The target was a type II toxin-antitoxin system MqsA family antitoxin from Oceanispirochaeta crateris.

Target sequence: MQGVIMLKDQCPICGGDLIRETRKFTSNYKDQEYSYDQIGDWCDECDESFFGPEDLKVSKKERTDKKREIDHLLRTEEIKQFRSKMKLSQKDASILFGGGPMAFSKYERGEQSQSRSTDILMKLLLNNTISLDDIKKVDCV

Starting minibinder: MKSREELRPILYEFFLYFYETRTEDQILDALYRMFKRIEPEYADVAVEIVKEIHKEVEEEEEQ

Modelled complex:
Amino acid sequence: MQGVIMLKDQCPICGGDLIRETRKFTSNYKDQEYSYDQIGDWCDECDESFFGPEDLKVSKKERTDKKREIDHLLRTEEIKQFRSKMKLSQKDASILFGGGPMAFSKYERGEQSQSRSTDILMKLLLNNTISLDDIKKVDCV
Amino acid sequence: MKSREELRPILYEFFLYFYETRTEDQILDALYRMFKRIEPEYADVAVEIVKEIHKEVEEEEEQ
């Protein structure tokens, strides 16, 4: 049993050959489909596929950005653009918006999505509806 | 015949290959098809264990 799951060349589901390559994979988020490029082990006989921890690390940023599209959140490149416009380091942005000291590093690597409230604040700052001074005023009562 | 305690770590590794990219129904279907082919007597208990694992992982992520 354990050896079947760990076999590199044989599909544990059907016993067919596994092919290691990158293919388009379709997954679900909030009952919506999204597709992305995924390195993994694929079985053409039963159509199953297998992605280990390192394979999932490779696709993490793309998967997060696809989920952001469904959630209507800023994607990685838009978050980087936000920080550039505001002239904030990742550390200073994390301090300003909360979420922990590594928050913006995680957002920009796709390890974690920003909250909806953080996202709205970034959008309001990007379109000049509010400024950083407005945020500092409410933070310092 | 393996006990639940012997099966659980094996099933946890299987679950991790699927968890981030599949629904629970997809995971359980693949698992059931695998056990029906290689060790049919475990198919039902394996499904029960993976449902327990899934619940535990979901609870840990909710923190």

All structures and effects on binding were computed rather than measured, with each outcome reflecting how a predicted interface was rated.

Round 1 made the edit E13Q in the binder's first helix, and computed binding stayed about the same. The glutamate had only grazed target M6, and the glutamine only grazed target I5. With so little contact, the negative charge seemed to matter little. The starting design remained the reference, the best design so far and the basis for the next edit.

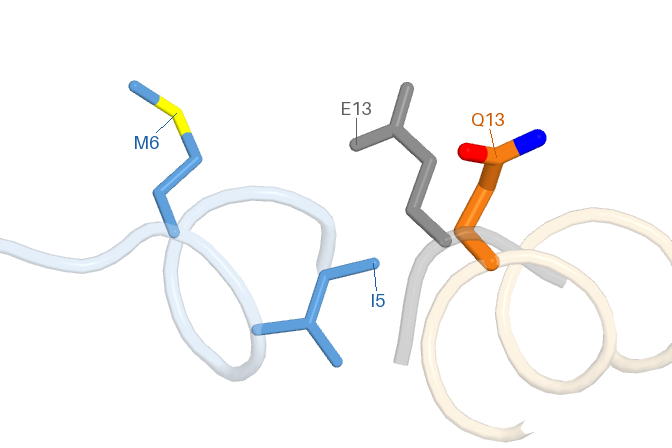
Binder edit E13Q beside target I5 and M6, with the old side chain gray, the new one orange and target residues blue. Throughout, dashed lines are the polar contacts of just the one model drawn; a bond that most other predictions lack is treated as absent in the text.

Round 2 tried E20S, in the loop after the first helix, and ranked worse than the reference. Binder E20 had rested against target L56 and formed a salt bridge with target R63. Serine is short and uncharged, so it probably could replace neither interaction, although the variant could not be placed reliably enough to show this.

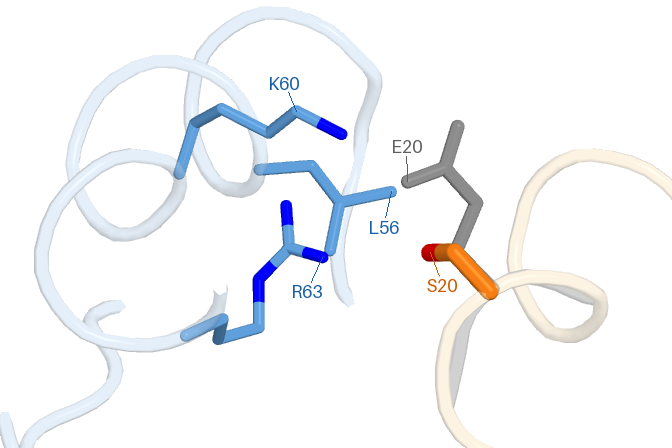
Binder edit E20S with target L56, K60 and R63.

Round 3 combined F18I, E20H and M34F, and computed binding went down sharply. In the reference, binder F18 on the first helix lay against target F50, binder E20 paired with target R63, and binder M34 on the second helix covered target P12 and I13. The variant had no dependable binding pose. A lost aromatic ring, a lost negative charge or a rigid ring replacing flexible methionine could each have contributed.

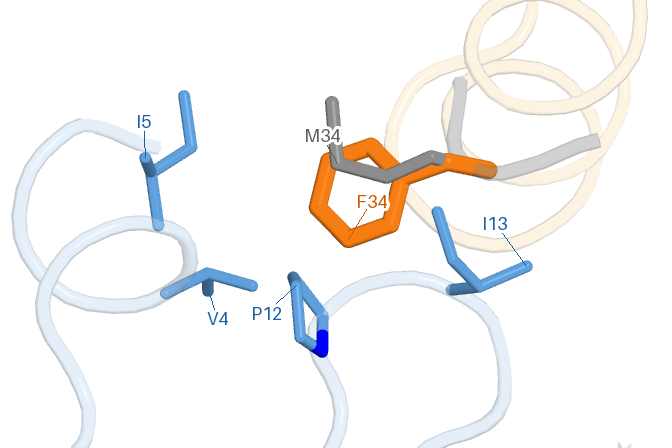
Binder edit M34F, laid onto the reference pose, with target V4, I5, P12 and I13.

In round 4, the second-helix edits A30F, M34R and F35Y together scored far below the reference. Binder A30 had sat just within reach of target I13 and E48, while binder F35 had met target M1. The edits added bulk at position 30, a hydroxyl at 35 and a charge at 34, which faced nonpolar target P12 and I13. Crowding or a buried charge was plausible, but the pose was uncertain and no single edit could be blamed.

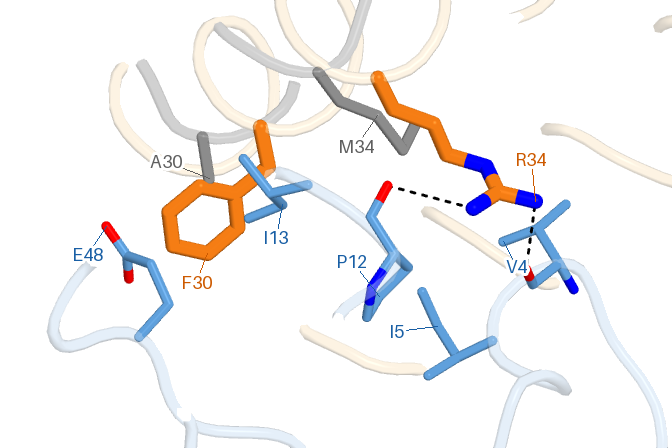
Binder edits M34R and A30F with target V4, I5, P12, I13 and E48.

Round 5 replaced three arginines through R22M, R33A and R37K, a set computed to be strongly unfavorable. From the binder's loop, R22 had leaned on target F25, formed a salt bridge with target E48 and hydrogen-bonded to target S49. On the second helix, binder R33 had also paired with target E48 while lying against I13. Binder R37 had hydrogen-bonded to the backbone of target P12 and I13 and pressed against I13 and C14.

Arginine offers both a long stem for packing and a charged tip that donates hydrogen bonds in several directions. Methionine and alanine lack that tip, and lysine imitates it only partly, which may explain why no reliable pose emerged.

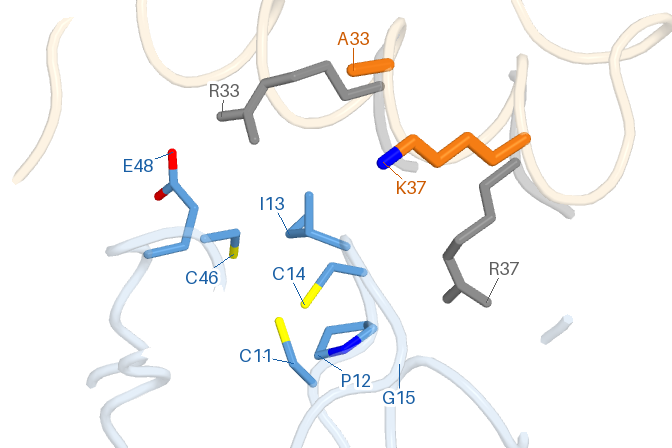
Binder edits R37K and R33A, laid onto the reference pose, with target P12, I13, C14 and E48.

Round 6 introduced F14Y on the first helix, and computed binding went up. The phenylalanine had contacted target I13, whereas the tyrosine settled against target I5 and P12. No hydrogen bond appeared for the added hydroxyl, so the gain may have come from a better seating of the ring. This variant became the reference.

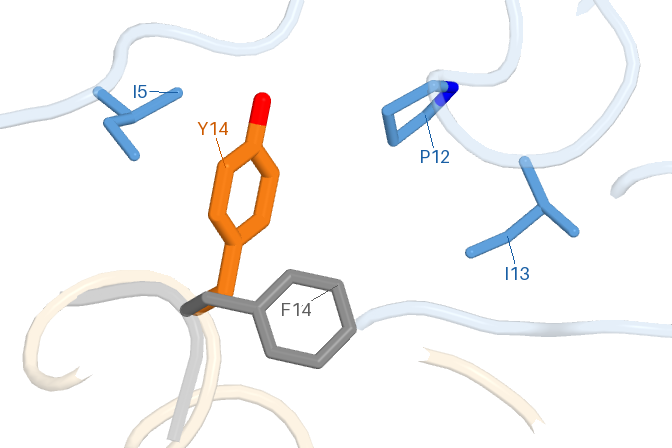
Binder edit F14Y with target I5, P12 and I13.

With Y17T, on the same helix, round 7 was inferior by the score. Binder Y17 had spread across target L7, F50, F51 and G52, but threonine merely brushed target F51 and L56. Its small, branched side chain apparently could not cover this largely nonpolar patch. Elsewhere, binder K2 gained contact with target M1, while binder Y14 lost target P12 and binder R22 lost its salt bridge to target E48.

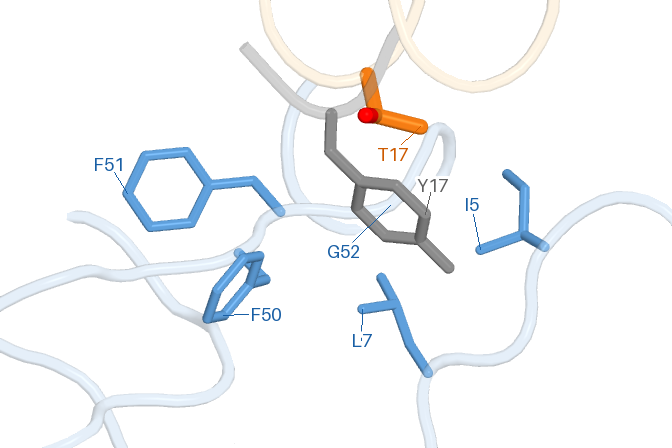
Binder edit Y17T with target I5, L7, F50, F51 and G52.

Round 8 tested R33Q alone, and it scored below the reference. Glutamine kept only a faint touch on target I13 and made no salt bridge with target E48. Being polar seemed insufficient here without arginine's reach and positive charge.

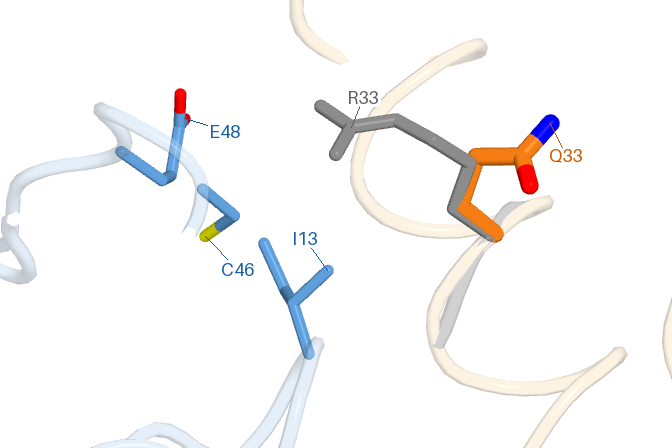
Binder edit R33Q with target I13, C46 and E48.

The loop edit E20D in round 9 was computed to be unfavorable. Aspartate kept the negative charge but, being one methylene shorter, scarcely reached target L56 and R63. Binder R37 also lost its packing against target I13. Together with E20S, this suggested that the position needed glutamate's length, and that charge alone would not do.

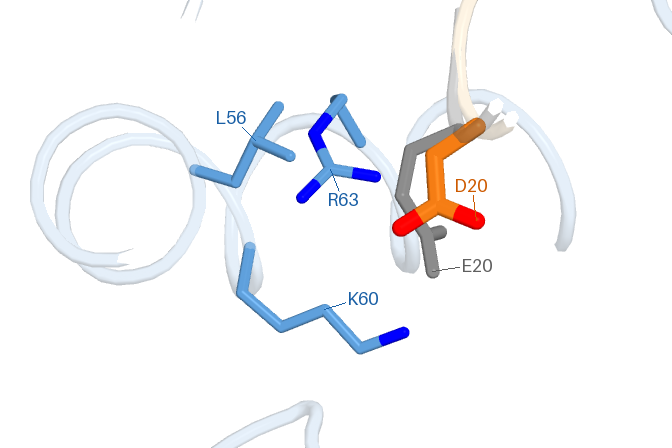
Binder edit E20D with target L56, K60 and R63.

Round 10 made the edit P9A in the first helix and ranked better. Neither residue touched the target consistently, so contacts did not explain the gain. Proline lacks the backbone NH used in helical hydrogen bonding, and alanine may have steadied the helix that presented binder Y14, Y17 and F18. The new reference carried P9A and F14Y.

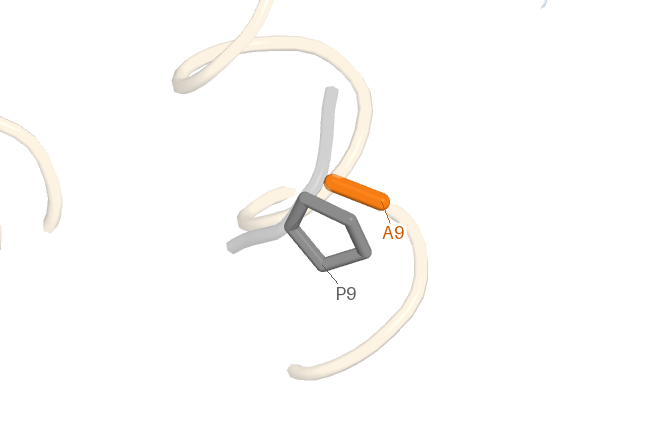
Binder edit P9A, with no target residue near enough to draw.

In round 11, R33I sent computed binding far down. The arginine had linked target I13 and E48, and with isoleucine the binder could not be positioned with confidence. A nonpolar side chain might have suited target I13, but it offered nothing to the carboxylate of E48. As with R33Q, the result pointed to a need for a long, positive side chain.

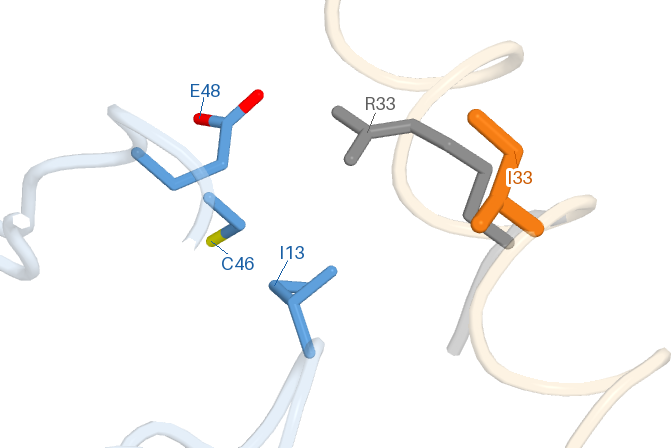
Binder edit R33I, laid onto the reference pose, with target I13, C46 and E48.

Round 12 tried A30L on the second helix and ranked far worse. Leucine made fuller contact with target I13 and E48 than alanine had, yet binder R22 lost its salt bridge to target E48 and binder Y14 came off target P12. The added bulk probably disturbed more valuable neighboring interactions. That reading also fitted round 4, although A30F had not been tested alone.

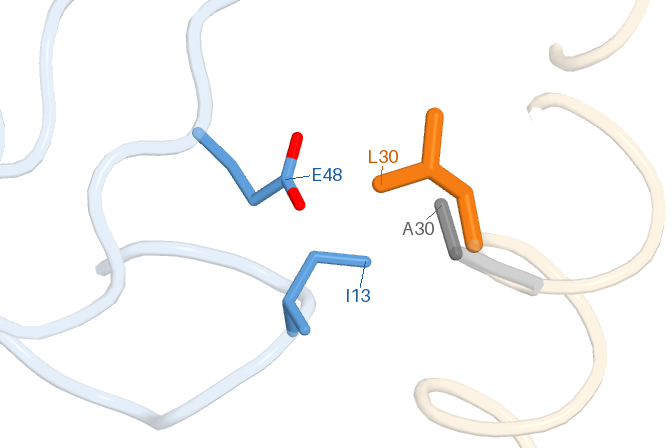
Binder edit A30L with target I13 and E48.

F18W, on the first helix, left round 13 far below the reference by the score. Tryptophan retained the contact with target F50, reached target I13 and added a hydrogen bond to the backbone of target S49. These contacts did not account for the drop. The larger ring may have fitted awkwardly, and extra contacts were no guarantee of a better prediction.

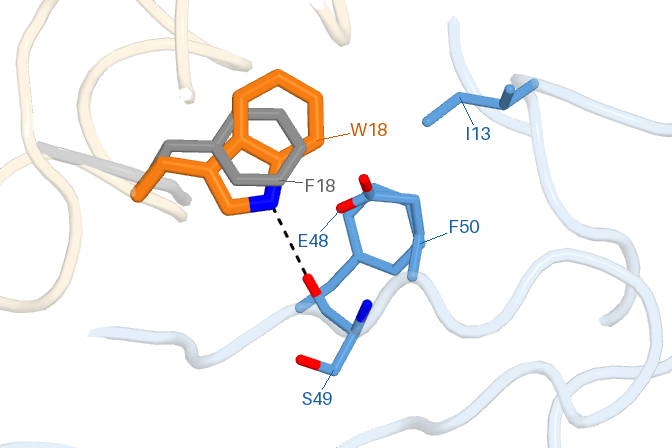
Binder edit F18W with target I13, E48, S49 and F50.

Round 14 brought together E13Y, R22F and R37F, and was computed to be highly unfavorable. In this reference, binder E13 rested on target I5, and the two arginines still bonded to target E48 and S49 and to the backbone of target P12 and I13. No trustworthy pose was found for the variant. Phenylalanine's ring cannot supply those polar bonds, a likely cause that echoed round 5, though the three edits could not be separated.

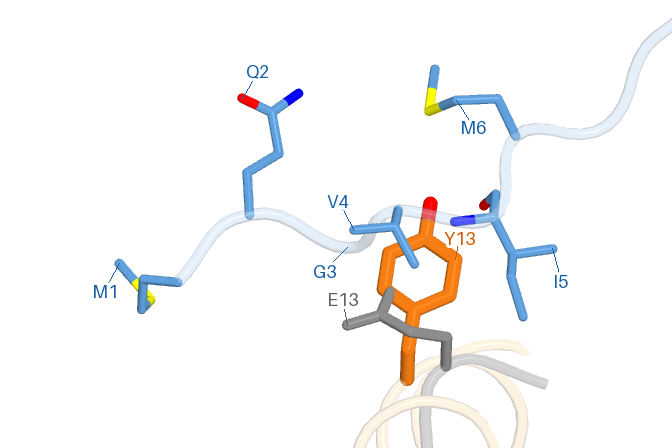
Binder edit E13Y, laid onto the reference pose, with target residues M1 through M6.

Round 15 combined E13Q, I38M and E41Q, and scored above the reference. Binder Q13 lay against target V4 as well as I5. On the second helix, binder M38 reached target P12, where isoleucine had made no lasting contact, while position 41 on the third helix had no steady partner before or after. Methionine's longer, flexible chain plausibly extended the nonpolar contact. E13Q had been neutral in round 1, but on a different background, so the credit could not be assigned. All three edits passed into the reference.

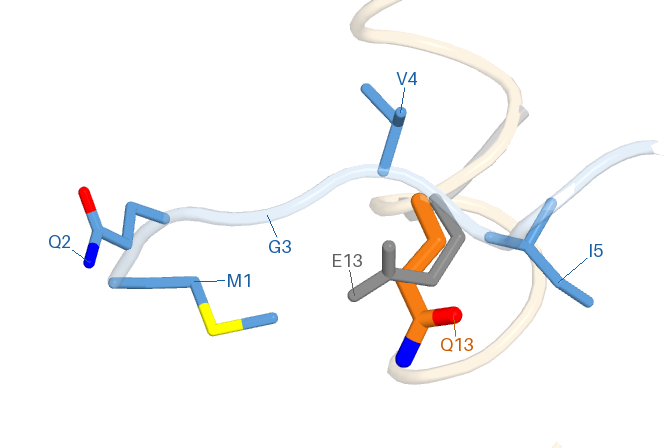
Binder edit E13Q with target residues M1 through I5.

In round 16, L16V, V45L and V57A together ranked far worse. Binder L16 on the first helix had touched target V4, and the shorter valine lost that contact. Positions 45 and 57 on the third helix had no consistent target contact in either design. The pose also shifted, perhaps through the loss at position 16 or altered packing within the binder.

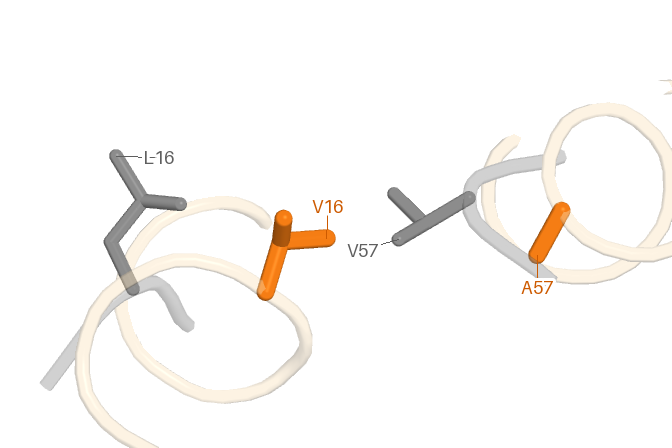
Binder edits L16V and V57A, with the old binder laid onto the new pose and no target residue near enough to draw.

The best design overall was the reference from round 15, carrying P9A, E13Q, F14Y, I38M and E41Q. It ranked far better than the start, and its interface was predicted with confidence.

Final sequence: MKSREELRAILYQYFLYFYETRTEDQILDALYRMFKRMEPQYADVAVEIVKEIHKEVEEEEEQ

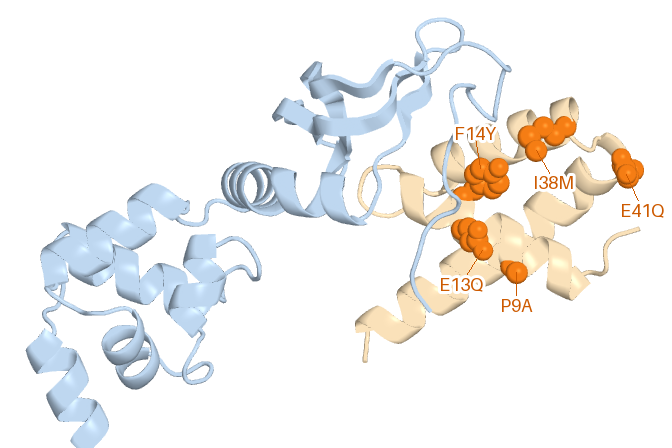
The whole final complex, with the target pale blue, the binder pale orange and side chains that differ from the start as orange spheres.

On the binder's first helix, the predictions favored aromatic rings of particular sizes: tyrosine at 14 against target I5 and P12, tyrosine at 17 across target V4, I5, L7 and F50 through G52, and phenylalanine at 18 against target F50. Binder Y17 also hydrogen-bonded to the backbone of target I5, with binder Y12, Q13 and L16 lining the target's N-terminal stretch. Alanine was preferred to proline at binder position 9.

In the loop and second helix, they favored arginines at binder 22 and 33 for target E48, and at 37 for the backbone of target P12 and I13, although only 33 was tested alone. Methionines at 34 and 38 supplied nonpolar contact around target P12, and the unedited binder T21 made a backbone hydrogen bond to target S27. Glutamate was preferred at binder 20, beside target L56, though its salt bridge to target R63 was not evident in the final complex. By these predictions, the things to avoid were shortening binder residues 17 or 20, enlarging 18 or 30, and giving up the interface arginines.